Student: How does a nanobody grip a site rich in oily methionines and aromatic rings but dotted with charges? The target is fatty acid-binding-like protein 3 from Trichinellida.

Target sequence: MERFLGKYHGVGTENMDEYFKARGMVWPLRKMILSMMDPKNAKREFSEMGDGNFIYKDIGSTRTPVNWSFRLGETFTSTSYDGKQHKILFEFDPSGLKLLEKHEIVDEPESQQIYEHYLDNGQLIWVLKIKDTSAKWFYVREQ

Starting nanobody, numbered sequentially like the target: DVQLQASGGGSVQAGGSLRLSCVASQNISGALVLGWYRQVPGSQRERVALIVDPLTAYAGSVEGRFTISRDNAKNSIYLQMNNLKPEDSAVYYCRAWLRGSYWGQGTQVTVSS

In silico complex, binder last:
Amino acid sequence: MERFLGKYHGVGTENMDEYFKARGMVWPLRKMILSMMDPKNAKREFSEMGDGNFIYKDIGSTRTPVNWSFRLGETFTSTSYDGKQHKILFEFDPSGLKLLEKHEIVDEPESQQIYEHYLDNGQLIWVLKIKDTSAKWFYVREQ
Amino acid sequence: DVQLQASGGGSVQAGGSLRLSCVASQNISGALVLGWYRQVPGSQRERVALIVDPLTAYAGSVEGRFTISRDNAKNSIYLQMNNLKPEDSAVYYCRAWLRGSYWGQGTQVTVSS
Repeated sequence: MERFLGKYHGVGTENMDEYFKARGMVWPLRKMILSMMDPKNAKREFSEMGDGNFIYKDIGSTRTPVNWSFRLGETFTSTSYDGKQHKILFEFDPSGLKLLEKHEIVDEPESQQIYEHYLDNGQLIWVLKIKDTSAKWFYVREQ
Repeated sequence: DVQLQASGGGSVQAGGSLRLSCVASQNISGALVLGWYRQVPGSQRERVALIVDPLTAYAGSVEGRFTISRDNAKNSIYLQMNNLKPEDSAVYYCRAWLRGSYWGQGTQVTVSS
């Protein structure tokens, strides 16, 4: 977790048009959404409370701002990005390089969603997936 | 067809707050995009805020001051407007994209200096 700790702001995205297309959006709607998006308004934070407890905050990139307290490997229930109750789990992938954020919507079996966080060239990368499509948000650490 | 009923407009002094509400006649939990727009007489409607789950987008002029949200249980879309300025005065319209695009009738917001 130590290498992920910090405050971040968005600087760009990749493949968001294909992500929206995979969600069934027609070109005029995708163009409108993309023209209005400004990744620089997105802010993220990973911080430590001590004794293996961490805080994750996301503001400005998603419909519902989140402020979660978590422990690695332990599932918790909270309000998620879509405003619904999710069972959420943070854990590292087998390589130890990706922080996985696993979701299941409460009372919706087979609603599993996985977000990925990793570091590349000093940037924090957040991966959104739908079917065979993935999109990325790029964040830089604030001083 | 989906009916959208917008409310919560009114008059407020600069620096004040208002919360707009928009109630849909049908379930909006499956909507691709939800939004708020505004229009000053003689101008085109401008986009103010959008929800594209899990993402949101805001016009630069309202960023940090306005928050779009929804309550699926109440079939409602909200716009919390803080630190209002005279240039925020407009008719505000909610919009939903389901299989088609639907508009609310609008609610007037007037901000006095």

Tutor: It has to bury nonpolar surface without stranding polar groups away from water. Every structure and binding verdict here is a prediction, not a measurement.

Student: Would alanine in place of the binder's CDR2 residue Leu55 bind weaker or stronger?

Tutor: Stronger, by prediction. Leucine touches the target's Phe20 and Trp137; alanine keeps Phe20 and trades Trp137 for Ile33. Perhaps the branched leucine fits awkwardly. This mutant becomes the incumbent, the design to beat.

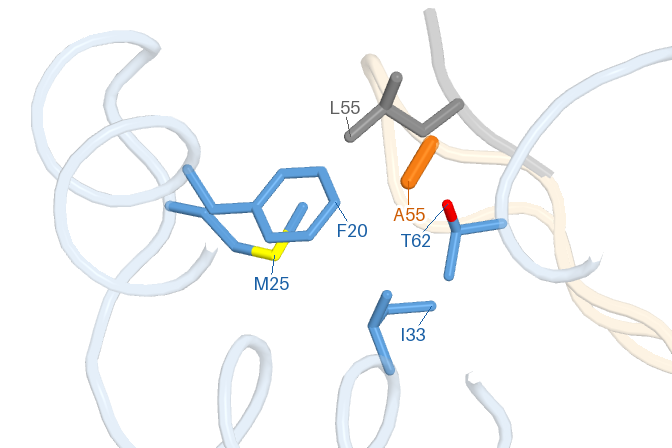
Alanine replacing Leu55, overlaid on the new pose, with the old side chain gray, the new orange, and target residues Phe20, Met25, Ile33 and Thr62 blue. Throughout, dashed lines are the polar contacts of just the one model drawn; some don't hold up in repeat predictions, and the text doesn't count them.

Student: Is binding lost with phenylalanine in place of both Val52 and Pro54 in CDR2?

Tutor: No, it's predicted to hold level. Phe52 meets the same target residues as valine, Met25, Leu29 and Ile33, while Phe54 adds the target's Phe20 and Met25 to Arg23. The extra contact brings no evident gain, so the incumbent stays.

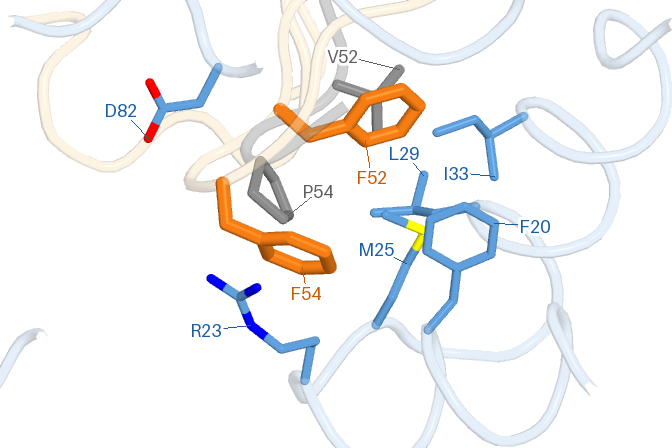
Phenylalanines at 52 and 54 near target Phe20, Arg23, Met25 and Ile33.

Student: Would phenylalanine in place of Ala55, with leucine in place of Ala57, be a step backward?

Tutor: No, a predicted step forward, and both carry on. The pose shifts, and Phe55 nestles among the target's Met16, Phe20, Met37, Thr62, Trp126, Leu128 and Trp137. Leu57 extends alanine's contact with target Met36 to Ile33 and Met37. Both plausibly bury more oily surface, though this mutant can't divide the credit.

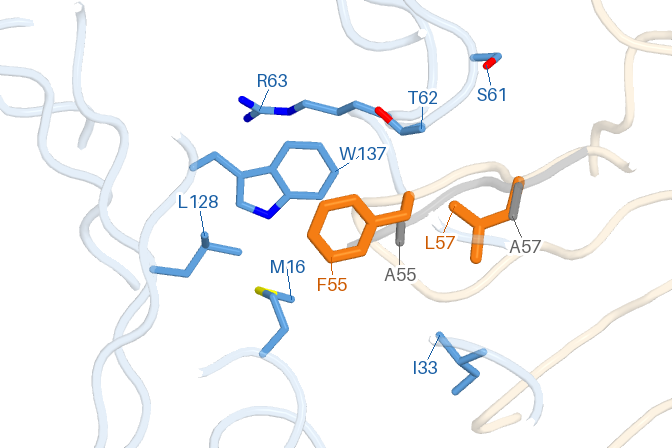
Phe55 and Leu57, overlaid with the old binder on the new pose, near target Met16, Ile33, Leu128 and Trp137.

Student: Is binding preserved with phenylalanine in place of Val52 alone?

Tutor: No, the prediction drops sharply. The ring adds target Met25 to valine's Phe20 and Ile33, but the binder's Val33, Arg47 and Leu50 each lose a contact. Bulk tolerated in the earlier pairing may not suit the shifted pose.

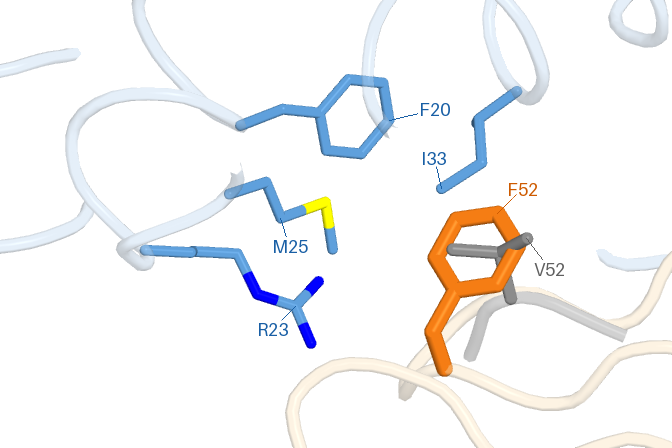
Phenylalanine replacing Val52 near target Phe20, Met25 and Ile33.

Student: Do glutamine in place of CDR2's Leu50 and lysine in place of Leu57 enhance affinity?

Tutor: No, predicted affinity is greatly diminished, and no reliable pose emerges. The leucines cover the target's Met32, Ile33, Met36 and Met37. Polar replacements probably pay to shed water there, though either could be responsible.

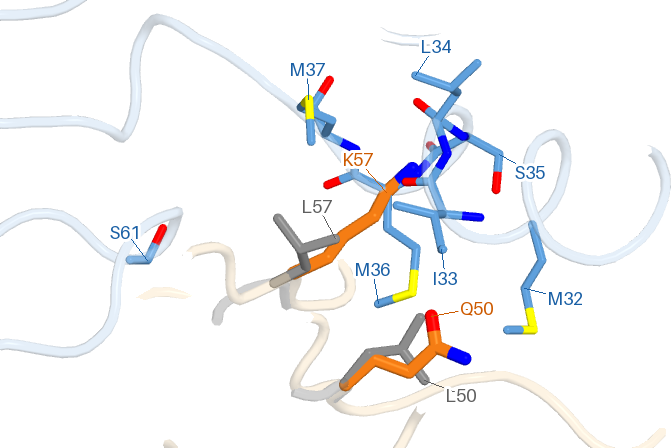
Gln50 and Lys57, laid onto the earlier pose, near target Met32, Ile33, Met36 and Met37.

Student: Is arginine in place of Leu50 alone weaker or stronger?

Tutor: Much weaker, most likely, with no convincing pose. Leucine lies against the target's Met32 and Met36, which offer a charged group little compensation for burial.

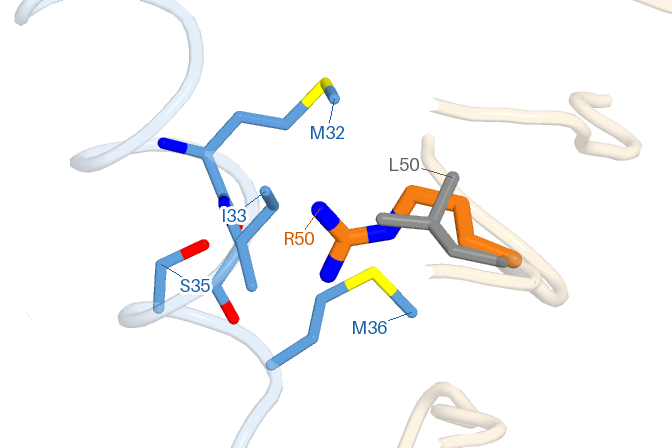
Arginine replacing Leu50, laid onto the earlier pose, near target Met32 and Met36.

Student: Is binding lost with glycine in place of Val33 in CDR1?

Tutor: Yes, predicted binding declines steeply, and the placement becomes uncertain. Valine rests on the target's Leu29 and Ile33. Glycine removes that side chain and may also loosen the loop.

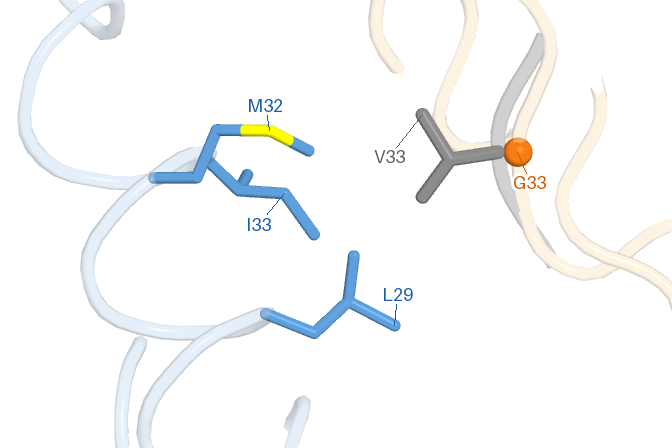
Glycine replacing Val33, laid onto the earlier pose, near target Leu29 and Ile33.

Student: Would lysine in place of CDR2's Tyr58 be a step backward?

Tutor: No, more like standing still, by prediction. Tyrosine leans on the target's Ser61, whereas lysine only grazes its Met36. The position seems peripheral enough to accept a charge. Tyrosine stays.

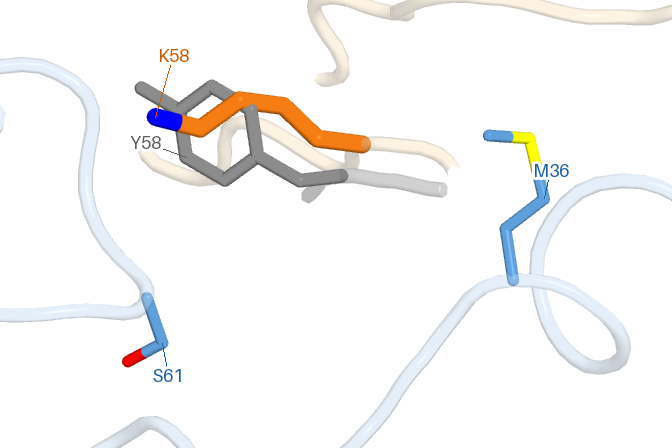
Lysine replacing Tyr58 near target Met36 and Ser61.

Student: Is binding preserved with phenylalanine in place of Leu57?

Tutor: Yes, essentially preserved in the prediction. Both cover the target's Ile33, Met36 and Met37, so either hydrophobic shape appears to serve. Leucine stays.

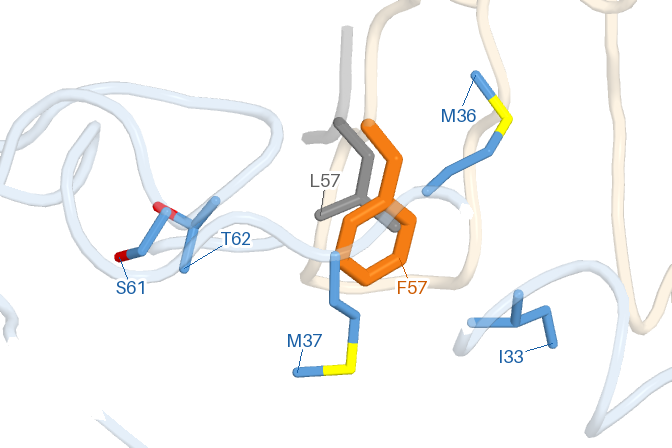
Phenylalanine replacing Leu57 near target Ile33, Met36 and Met37.

Student: Does isoleucine in place of Phe55 enhance affinity?

Tutor: No, computed affinity falls a long way. Of the ring's partners in the target pocket, isoleucine keeps only Trp137. Being oily is apparently not enough; this pose seems to need a ring's reach and shape.

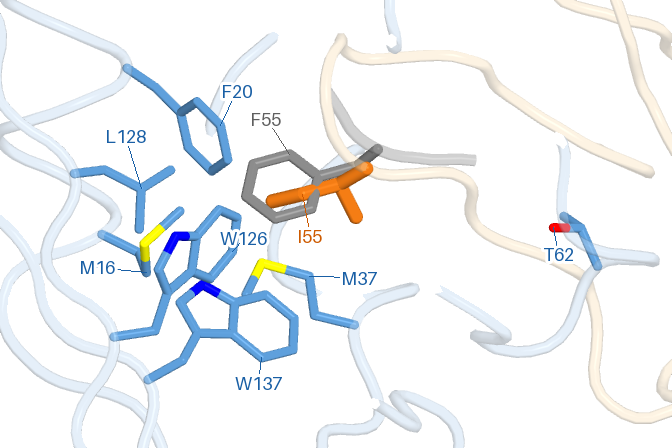
Isoleucine replacing Phe55 near target Met16, Phe20, Trp126 and Trp137.

Student: Would tyrosine in place of Phe55, with histidine in place of Thr56, bind weaker or stronger?

Tutor: Far weaker, by prediction. The pose shifts, and tyrosine leaves the pocket's depths to touch the target's Phe20, Met25 and Ile33 and hydrogen-bond to its Arg23. Threonine bonds to the target backbone at Ser61, Thr62 and Arg63; histidine keeps a backbone bond only at Arg63. Burying a hydroxyl may be costly, but the mutations' effects can't be separated.

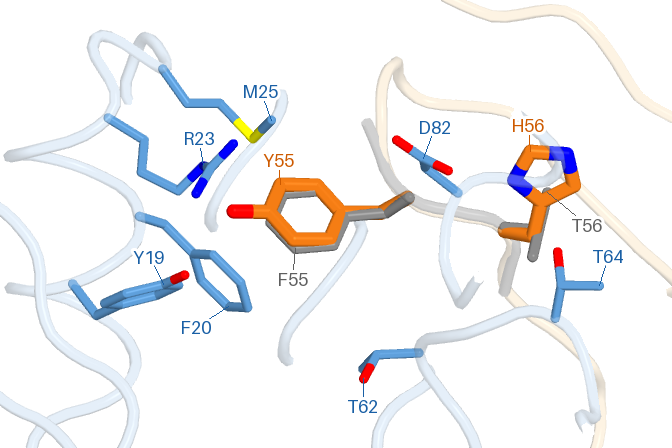
Tyr55 and His56, overlaid with the old binder on the new pose, near target Phe20, Arg23, Thr62 and Asp82.

Student: Is binding lost with tryptophan in place of Phe55 and glutamate in place of Tyr58?

Tutor: No, it's predicted to stay about equal. Tryptophan occupies the same target pocket, gaining Tyr19 and Ser61 while giving up Thr62 and Trp126. Glutamate, like lysine before it, loses target Ser61 and just brushes Met36. Neither is kept.

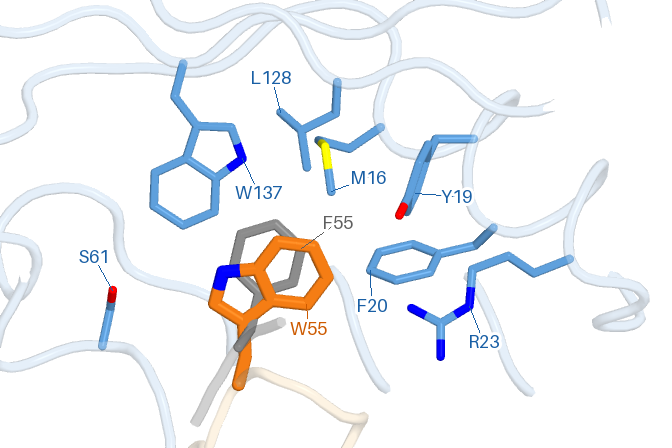
Tryptophan replacing Phe55 near target Met16, Tyr19, Phe20 and Trp137.

Student: Would valine in place of Leu50 and leucine in place of Val52 be a step backward?

Tutor: Yes, predicted binding worsens greatly, leaving no trustworthy pose. The swap preserves composition, so shape probably matters. Valine may fall short of the target's Met32 and Met36, or leucine may crowd its Phe20 and Ile33.

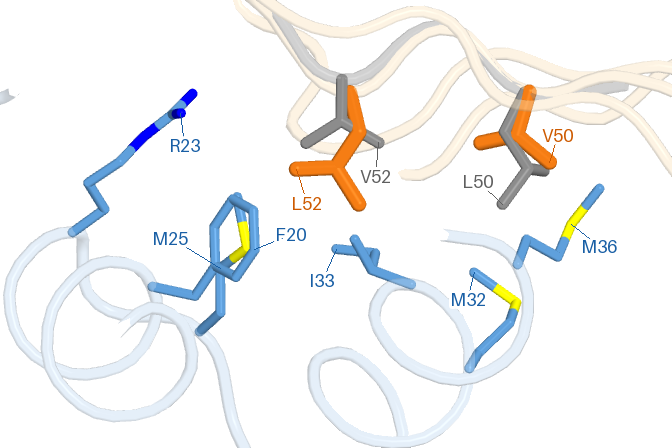
Val50 and Leu52, laid onto the earlier pose, near target Phe20, Met32, Ile33 and Met36.

Student: Is binding preserved with aspartate in place of Gly30 in CDR1?

Tutor: Preserved and improved, according to the prediction. Glycine has no consistent partner, while aspartate forms a salt bridge with the target's Lys84. This plausibly adds attraction without disturbing the oily core. The mutant becomes the incumbent.

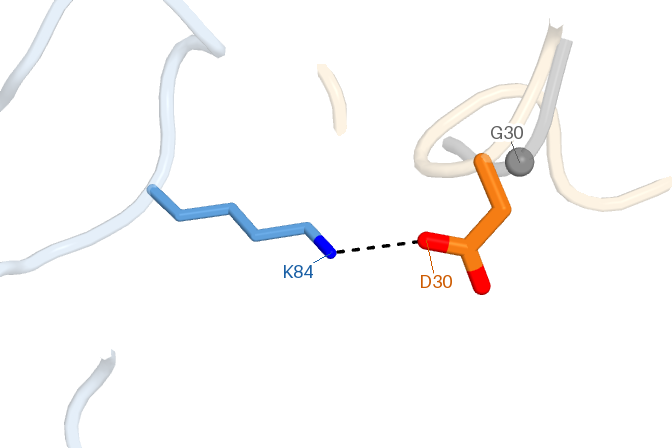
Aspartate replacing Gly30 near target Lys84.

Student: Does threonine in place of Leu57 enhance affinity?

Tutor: No, expected affinity is much diminished. Threonine still touches the target's Met36 and Met37 but misses Ile33, and the binder's Asp30 loses its salt bridge. A short, polar side chain probably covers this patch poorly.

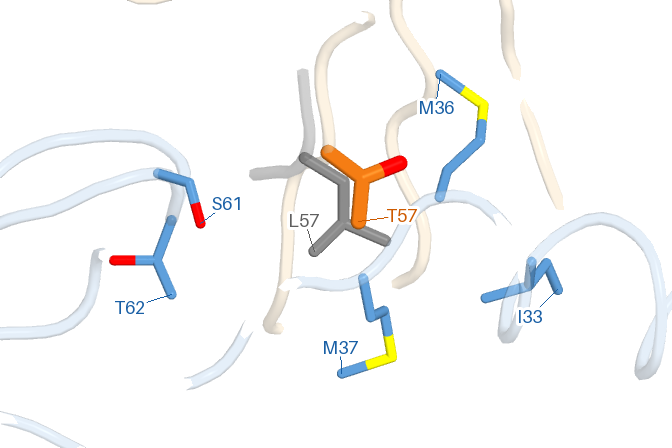
Threonine replacing Leu57 near target Ile33, Met36 and Met37.

Student: Would tryptophan in place of Phe55, on its own, bind weaker or stronger?

Tutor: Probably neither; the predictions are roughly equal. It again gains the target's Tyr19 and Ser61 and loses Trp126. The binder's Asp30 bridge also disappears, so either new contacts compensate or the bridge is dispensable here. Phenylalanine stays.

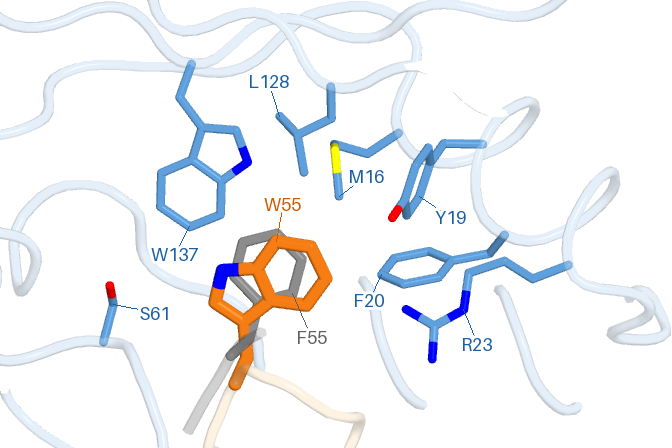
Tryptophan replacing Phe55 near target Tyr19, Phe20, Ser61 and Trp137.

Student: Is binding lost with isoleucine in place of Leu50 and glutamate in place of Val52?

Tutor: Yes, predicted binding falls steeply, with no dependable pose. Glutamate would bring a charge against the target's Phe20 and Ile33, and isoleucine changes the shape facing its Met32 and Met36. Either could do the damage.

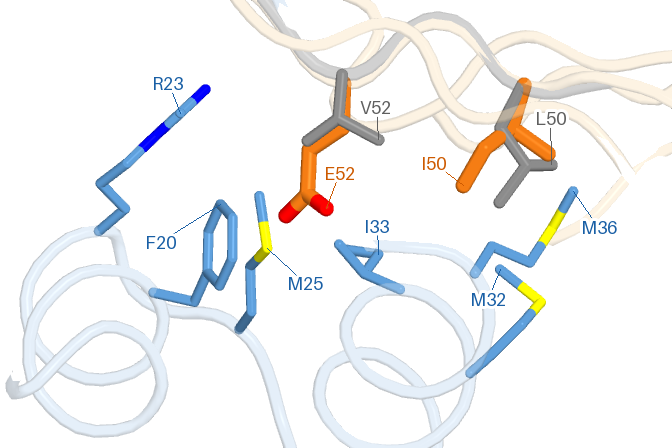
Ile50 and Glu52, laid onto the earlier pose, near target Phe20, Met32, Ile33 and Met36.

Student: Which design comes out best?

Tutor: The one carrying Asp30, Phe55 and Leu57. It is predicted to bind far better than the start, with a confidently modelled interface.

Final sequence: DVQLQASGGGSVQAGGSLRLSCVASQNISDALVLGWYRQVPGSQRERVALIVDPFTLYAGSVEGRFTISRDNAKNSIYLQMNNLKPEDSAVYYCRAWLRGSYWGQGTQVTVSS

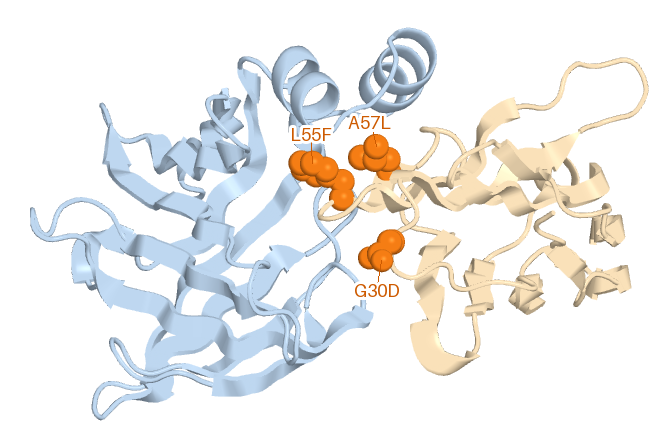
The final complex, target pale blue and binder pale orange, with side chains that differ from the start as orange spheres.

Student: So what does this target want from a binder?

Tutor: The predictions favor a fitted hydrophobic core, built mostly from CDR2. Binder position 55 wants phenylalanine or tryptophan in the pocket lined by the target's Met16, Phe20, Leu128 and Trp137. Position 57 wants leucine or phenylalanine over the target's Ile33, Met36 and Met37. The binder's Val33, Leu50 and Val52 are best kept against the target's helices. Charge suits the edges: aspartate at binder position 30 is favored near target Lys84, and position 58 appears to accept either sign.

In this pose, the predictions argue against charged or polar side chains in the core, glycine at binder position 33, isoleucine at 55 and extra bulk at 52.